# Mutating a nanobody against an Amycolatopsis anti-sigma factor antagonist

Target, an anti-sigma factor antagonist from Amycolatopsis: MTPQPPVPHPGSLSLSTHWPEPDVVVLSVAGDLDMLTSPQLSESLQKLLERSPRRIVVDLTKVDFLGSAGLAALVTAHERVESRESLRIVASARETQRAFQMTGLDELLALYPTAEAALADG

Starting nanobody (VHH, 114 residues): QVQLQESGGGLVQAGGSLRLSCAASGSISSNNPMGWYRQAPGKQREFVAISSSRSEKSAGSVKGRFTISRDNAKNTVYLQMNSLEPEDTAVYYCNVFKETGIYWGQGTQVTVSA

Predicted complex (target, then binder):
């Protein structure tokens, strides 16, 4: 049995999407959001915004590090939606919540403690 | 690509007022939120106020005393600081949020004497 070589990971970030409804998408983010990885997040959000979904849920539950570049990607996406509630951010970890609080972005962005709350119709 | 220049800091007695300005140059539009943050000696940088395309928000600790405003024609954000207290003494930083990251100014010192 030959060991597989390690697969390089671009900046330790994983992104995946699923569509619980035809016009509602969940973008699940895992790993680190820093200067090297956040362009991937920005690109994914841009592609989703071009499809004009009713709701984008960005789930940060598995994010290990949320740096300024990651925050900027989220703010930029927010400025492109018509309604604050069309872009919903799941921030369950205390460190993640603090990153939003320290930048004041919890005043601008629609933050939710769980994905269930972000997906509720209300 | 973006340069931010704060001005308007200085020494003021408690109860007084100051108006800070932050002019941004480079590729900036009204869709790039701009904000004010401050850092007192030995403390972490903290949020003061932010102006987005649709709203202005301020930290609870300065609500009612500090007002952020923006002149999009000049790409300039202002912080009107009233009823200043010695606890407001800090270096005040302006920033802007762009798709490529958060860009910061060099800061301007505000000192409030008793």
């Amino acid at each position: 049995m030959t060991p597989q070589p390690p697969v390089p990971h671009p900046g330790s970030l994983s992104l995946s999407t699923h569509w619980p409804e035809p016009d509602v998408v969940v973008l699940s983010v895992a790993g680190d959001l820093d200067m090297l990885t956040s362009p991937q997040l920005s690109e994914s959000l841009q592609k989703l915004l071009e499809r004009s979904p009713r709701r984008i849920v960005v789930d940060l539950t598995k994010v290990d590090f949320l740096g300024s570049a990651g925050l900027a990607a989220l703010v930029t996406a927010h400025e492109r939606v018509e309604s604050r509630e069309s872009l919903r951010i799941v921030a369950s970890a205390r460190e993640t919540q603090r990153a939003f609080q320290m930048t004041g972005l919890d005043e601008l962005l629609a933050l939710y403690p769980t994905a269930e709350a972000a997906l509720a119709d209300g | 690509q973006v340069q931010l220049q704060e001005s308007g800091g200085g020494l003021v007695q408690a109860g007084g007022s100051l108006r800070l300005s932050c002019a941004a140059s480079g590729s900036i539009s009204s869709n790039n939120p701009m904000g004010w943050y401050r850092q007192a000696p030995g403390k972490q940088r903290e949020f003061v106020a932010i102006s987005s395309s649709r709203s202005e928000k301020s930290a609870g600790s300065v609500k009612g005393r500090f007002t952020i405003s923006r002149d999009n024609a000049k790409n300039t954000v202002y912080l009107q600081m009233n009823s200043l207290e010695p606890e407001d003494t800090a270096v005040y930083y302006c920033n802007v949020f762009k798709e490529t990251g958060i860009y910061w100014g060099q800061g301007t010192q505000v000192t409030v004497s008793a």

The site is mostly helical. It combines nonpolar target residues (Val75, Leu105, Leu108) with polar and acidic ones (Ser68, Thr76, Glu79, Thr103, Glu107). The nanobody meets it with all three CDR loops and with framework residues Tyr37 and Phe47.

Every structure and outcome here comes from a structure prediction model, and none has been measured. Mutations are always in the binder, and numbering runs sequentially along each chain rather than following an antibody scheme.

## The loops around target Val75 and Leu105

The CDR1 mutation p.Pro33Phe is predicted to be harmful compared with the starting design. Proline rests against target Val75 and Glu79, and phenylalanine keeps both partners. The losses come elsewhere: binder Phe47 leaves target Thr103, binder Ser52 leaves target Leu108, and the backbone of binder Ser53 loses its hydrogen bond to target Glu79. The larger ring probably pushes neighbouring parts of the interface out of place.

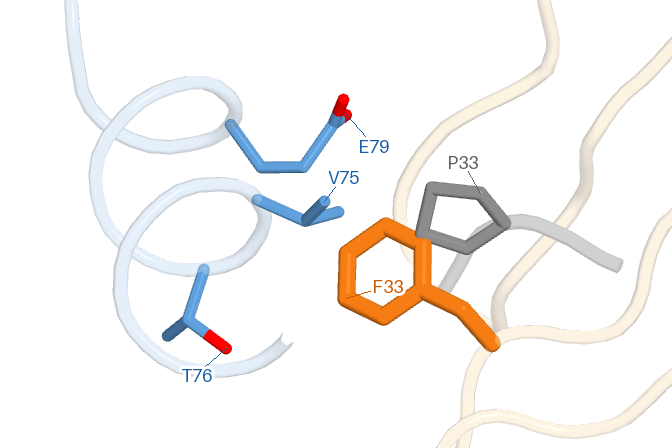
Close-up of p.Pro33Phe, with the old side chain in gray, the new one in orange, and target Val75, Thr76 and Glu79 in blue. The close-ups each come from a single predicted structure, whose polar contacts are dashed; a bond that most other predictions lack is treated as absent in the text.

In CDR3, p.Phe97Gly is predicted to be severely damaging. Phe97 lies against target Val75 and Leu105, a natural pairing of an aromatic ring with aliphatic side chains. With glycine, the model cannot place the binder reliably, which suggests that covering this nonpolar patch anchors the complex.

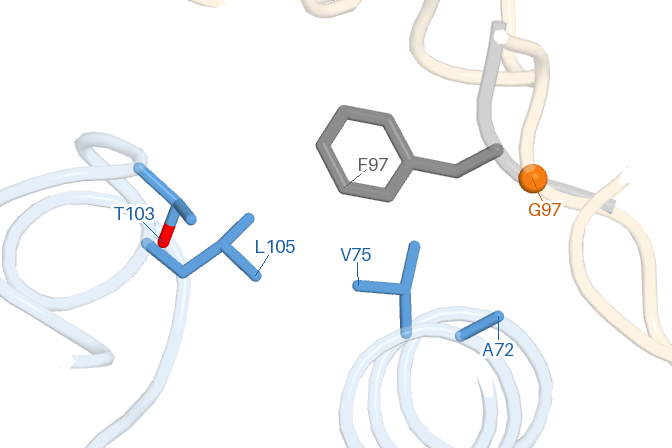
The p.Phe97Gly mutation beside target Ala72, Val75, Thr103 and Leu105.

The variant p.Ser53Asp + p.Phe97Leu + p.Ile102Tyr is far less likely to bind, by the model. Beforehand, binder Ser53 hydrogen bonds to target Glu79, binder Phe97 covers the nonpolar patch, and binder Ile102 sits against target Ser68. Afterwards there is no dependable complex to inspect. Aspartate could repel the target's glutamate, leucine offers less surface than phenylalanine, and tyrosine adds bulk, but none can be singled out.

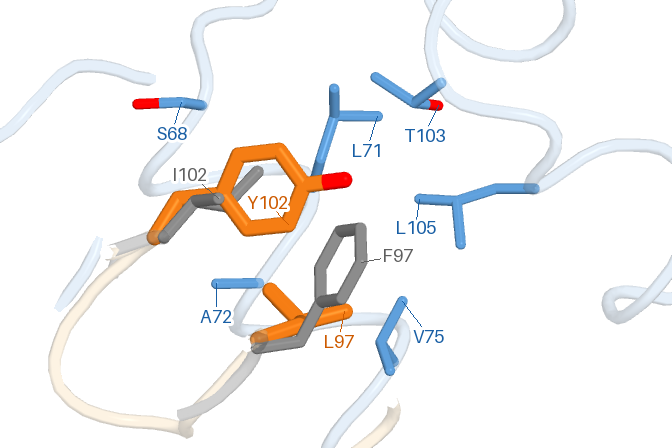
The p.Phe97Leu + p.Ile102Tyr mutations laid onto the earlier design's pose, with target Ser68, Leu71, Ala72, Val75, Thr103 and Leu105.

In CDR2, p.Ile50Ser is far inferior by the score. Ile50 only grazes target Leu105 and Leu108, yet serine leaves the binding arrangement uncertain. Such light contacts hardly explain so large a loss. Isoleucine may shield those leucines from water or support the shape of its own loop.

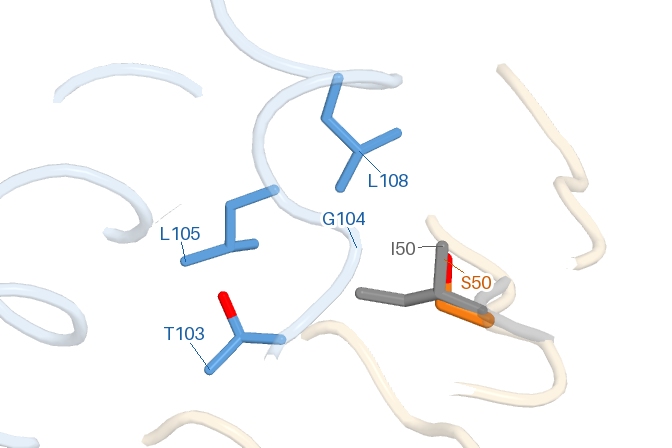
The p.Ile50Ser variant superimposed on the earlier pose, near target Thr103, Gly104, Leu105 and Leu108.

Combining p.Pro33Arg + p.Lys57Met + p.Glu99Gln is predicted to be very harmful, and no convincing complex forms. Arginine puts a long, charged chain where proline met target Val75 and Glu79. Methionine removes the positive charge that lay against target Glu107. Glutamine neutralizes a residue that contacted target Thr76 and hydrogen bonded to it through the binder backbone. Crowding and altered charge are both plausible causes, and this variant cannot separate them.

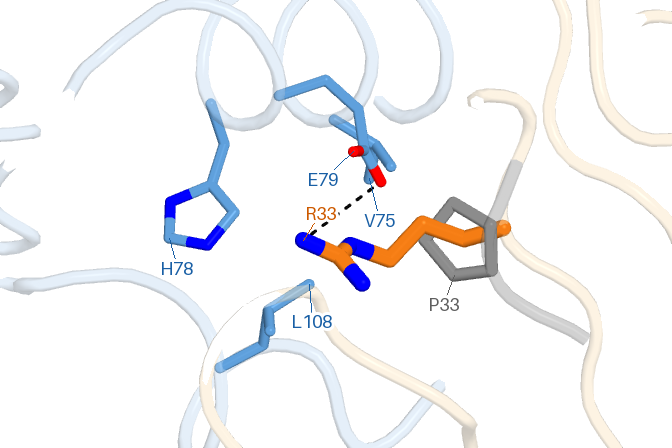
The p.Pro33Arg mutation with target Val75, His78, Glu79 and Leu108.

## CDR3 and the target helix around Ala72

The mutation p.Ile102Phe is predicted to be tolerated, with about the same result as the starting design. Isoleucine contacts target Ser68, while the ring also reaches target Leu71, Ala72 and Thr103. Meanwhile, binder Ser52 loses its packing against target Leu108. Wider local contact brings no net gain, so the mutation is not kept.

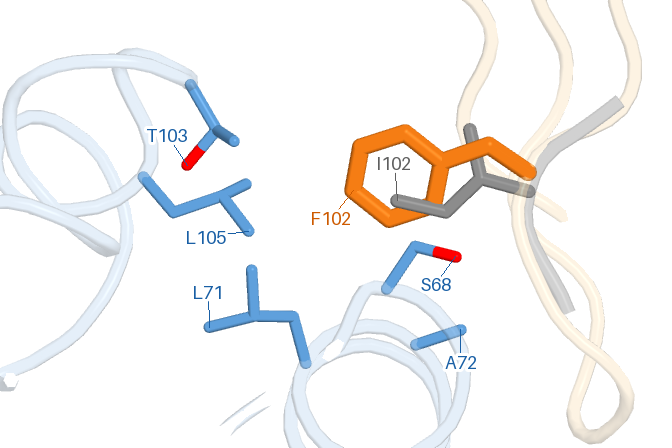
Close-up of p.Ile102Phe among target Ser68, Leu71, Ala72, Thr103 and Leu105.

With p.Phe97Tyr + p.Glu99Leu + p.Ile102Glu, the nanobody is much less likely to bind, by the model. The original residues meet target Val75 and Leu105, Thr76, and Ser68, respectively, but the variant has no trustworthy placement. It adds a hydroxyl at the nonpolar patch and moves a negative charge along the loop. Either could be costly, since burying a polar group means stripping away its water.

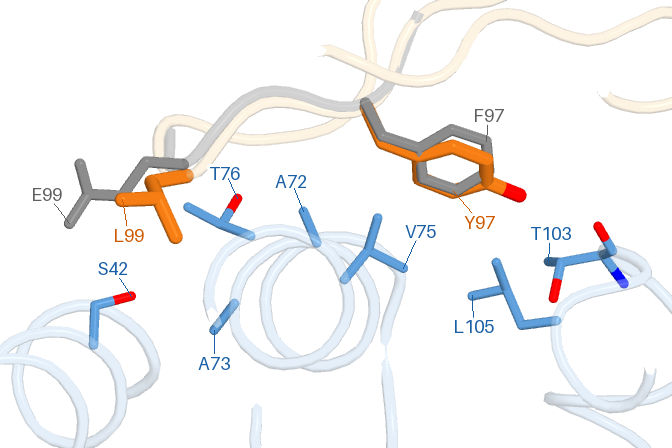
The p.Phe97Tyr + p.Glu99Leu mutations laid onto the earlier pose, with target residues including Ala72, Val75, Thr76 and Leu105.

Alone, p.Ile102Glu is predicted to be severely damaging. The isoleucine against target Ser68 is gone, and the model again finds no reliable complex. Since phenylalanine is tolerated here, the likely problem is a charge near target Leu71 and Ala72. This mutation could account for the previous variant's result, although that does not clear its two companions.

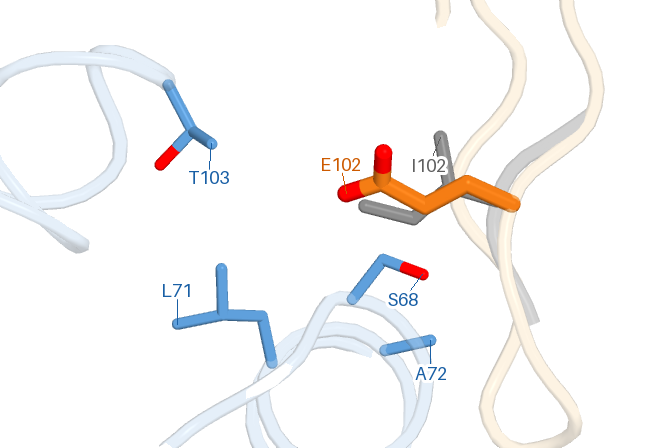
The p.Ile102Glu variant overlaid on the earlier pose, beside target Ser68, Leu71, Ala72 and Thr103.

The mutation p.Phe97Trp is predicted to be advantageous. Tryptophan retains the contacts with target Val75 and Leu105 and extends to target Leu71, Ala72 and Thr103. Its larger ring system appears to cover this largely nonpolar surface more fully, consistent with the heavy loss when glycine removes the ring. This becomes the best design so far, and Trp97 is carried forward.

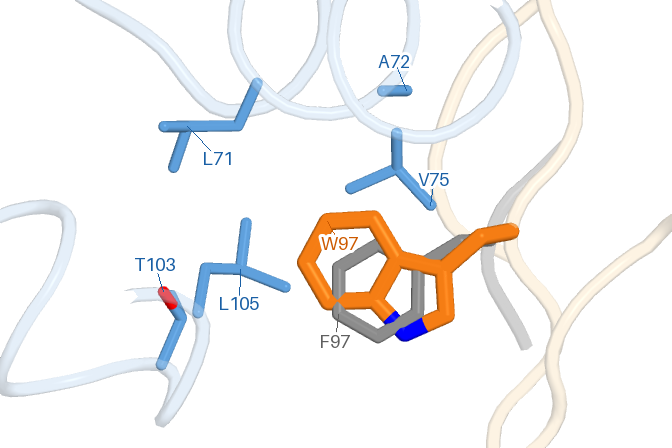
The p.Phe97Trp mutation against target Leu71, Ala72, Val75, Thr103 and Leu105.

Added to that design, p.Gly101Ser is far superior by the score. Both glycine and serine merely brush target Ala72, so direct contact does not explain the gain. Elsewhere, binder Thr100 now meets target Ser38, while binder Ser52 and Glu99 lose their packing against target Leu108 and Thr76, respectively. Serine allows fewer backbone conformations than glycine and may settle CDR3 into a useful shape. The best design so far now carries Trp97 and Ser101.

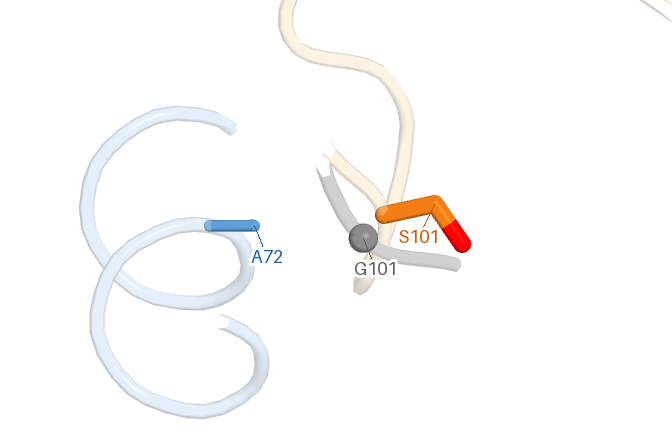
Close-up of p.Gly101Ser with target Ala72.

## The edges near target Glu79 and Ser38

In CDR1, p.Ser30Ala is predicted to be harmless, roughly matching the best design so far. Either residue makes only glancing contact with target Glu79, so the serine hydroxyl seems to contribute little. Ser30 stays.

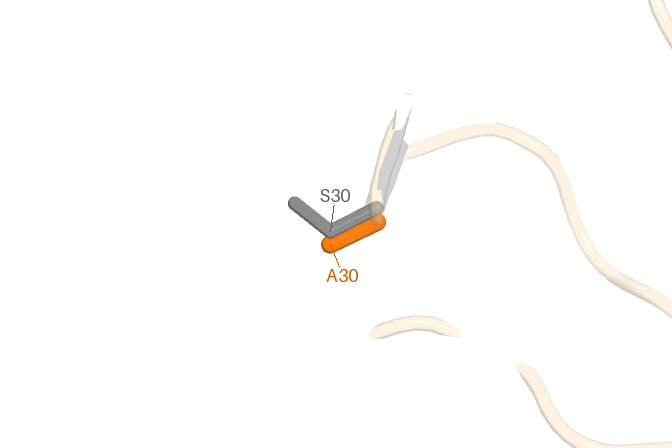
Close-up of p.Ser30Ala, with no target residue near enough to be drawn.

The CDR2 mutation p.Ser52Lys makes the nanobody far less likely to bind, by the model. In the best design so far, Ser52 lightly touches target His78, Glu79 and Leu108. With lysine, the binder's placement becomes unreliable. A nearby glutamate might seem to invite a positive charge, but a salt bridge needs suitable geometry, and there may be no room for so long a side chain.

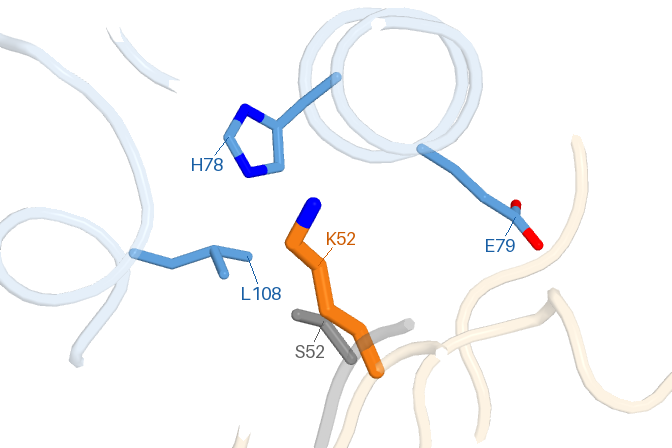
The p.Ser52Lys mutation beside target His78, Glu79 and Leu108.

Back in CDR1, p.Asn31Leu is predicted to be strongly harmful. Asparagine and leucine both just skim target Glu79, and binder Ser52 even regains its packing against target Leu108. These contacts do not explain the loss. Asparagine's polar amide may suit the loop's shape or its exposure to water.

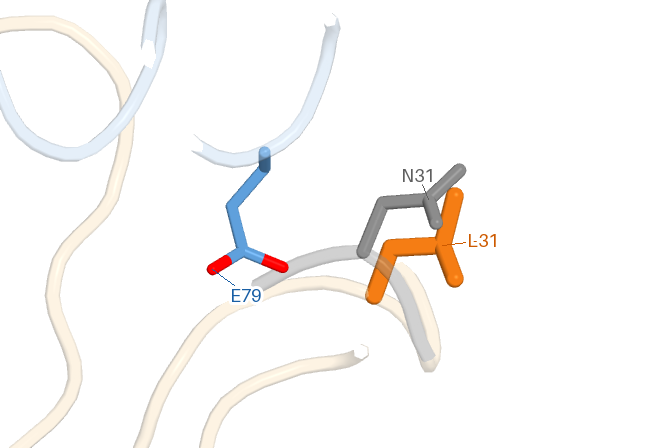
Close-up of p.Asn31Leu with target Glu79.

In CDR3, p.Thr100Phe is inferior by the score. Threonine rests against target Ser38, whereas phenylalanine trades that contact for target Pro39, Ser42 and Ala69. Binder Ser52 also returns to target Leu108. The ring finds new partners but may be too bulky to sit comfortably at this edge, and it is not kept.

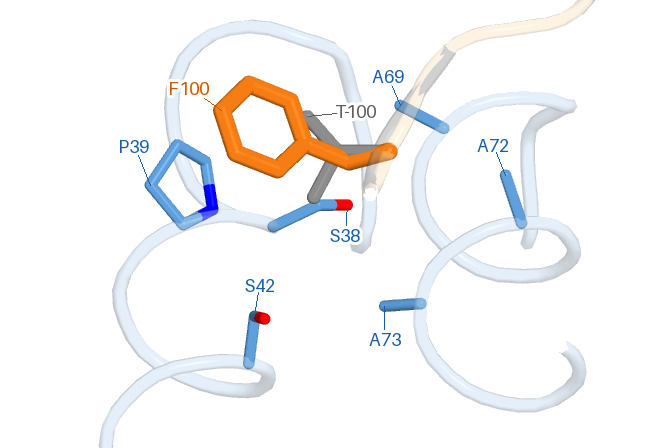
The p.Thr100Phe mutation among target Ser38, Pro39, Ser42, Ala69, Ala72 and Ala73.

The mutation p.Asn31Phe is predicted to be highly damaging. The faint contact with target Glu79 disappears, and the ring finds no consistent partner. Binder Ile50 gains packing against target Leu108, while binder Thr100 loses target Ser38. With both leucine and phenylalanine faring badly, position 31 seems poorly suited to a large hydrophobic residue.

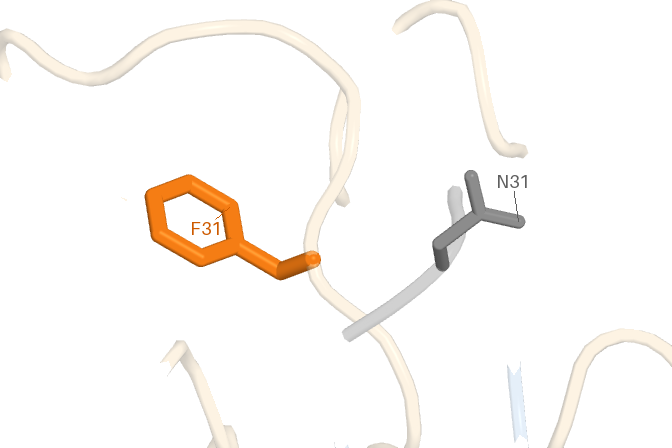
Close-up of p.Asn31Phe with the old binder laid onto the new pose and no target residue close enough to show.

The variant p.Pro33Ala + p.Arg54Met + p.Thr100Val is predicted to be helpful, and all three mutations are kept. At position 33, proline's packing against target Val75 and Glu79 gives way to a hydrogen bond from the binder backbone to that glutamate. Alanine has the backbone NH that proline lacks, and it stays small, unlike the phenylalanine and arginine tried earlier.

Binder Arg54 hydrogen bonds to the backbone of target His78, Val81 and Glu82, and lies against target His78, Val81 and Ser83. Methionine gives up those hydrogen bonds, but its flexible chain keeps the packing and adds target Arg84. Binder Val100, similar in shape to threonine but nonpolar, keeps target Ser38 and adds target Pro39 and Ala73.

Elsewhere, binder Ile50 and Ser52 settle against target Leu108, and that serine gains a hydrogen bond to target His78. No variant isolates any of these three mutations, so the credit belongs to the set.

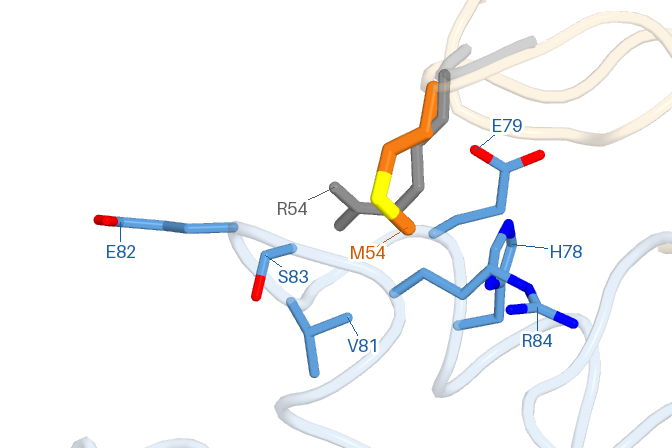
The p.Arg54Met mutation with target His78, Glu79, Val81, Glu82, Ser83 and Arg84.

## The whole interface

The best design overall carries p.Pro33Ala + p.Arg54Met + p.Phe97Trp + p.Thr100Val + p.Gly101Ser. It is far more likely to bind than the starting nanobody, by the model, and its interface is predicted with confidence.

Final sequence: QVQLQESGGGLVQAGGSLRLSCAASGSISSNNAMGWYRQAPGKQREFVAISSSMSEKSAGSVKGRFTISRDNAKNTVYLQMNSLEPEDTAVYYCNVWKEVSIYWGQGTQVTVSA

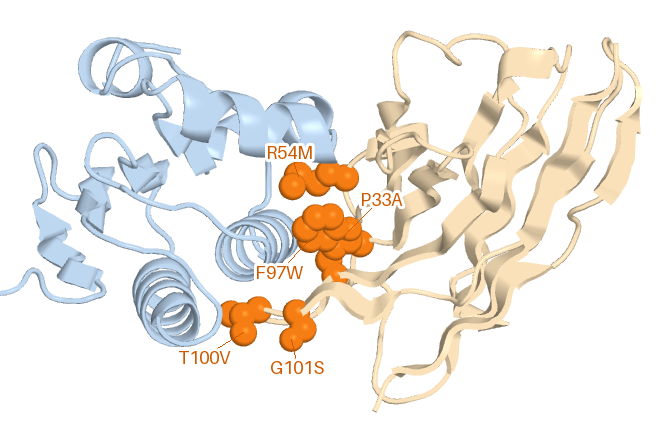
The whole final complex, with the target in pale blue, the binder in pale orange, and side chains that differ from the start as orange spheres.

The predictions favor a large aromatic residue at binder position 97, where tryptophan covers target Leu71, Ala72, Val75 and Leu105. Nonpolar support comes from binder Ile50 against target Leu108, and from binder Tyr37 and Phe47 around target Thr103, whose backbone also hydrogen bonds to the tyrosine. Those framework residues were never varied. Binder position 102 accepts isoleucine or phenylalanine.

Near target His78 and Glu79, the favored design has small residues that hydrogen bond through backbone or side chain: binder Ala33, Ser52 and Ser53. Binder Met54 and Val100 cover the edges, binder Lys57 meets target Glu107 and Leu108, and the backbone of binder Glu99 bonds to target Ala73 and Thr76, though their individual contributions are untested. Serine is strongly favored over glycine at binder position 101, perhaps for loop shape.

In the binder, the predictions argue against removing the nonpolar side chains at 50 or 97, placing glutamate at 102 or lysine at 52, putting phenylalanine at 33 or 100, and replacing Asn31 with a large hydrophobic residue.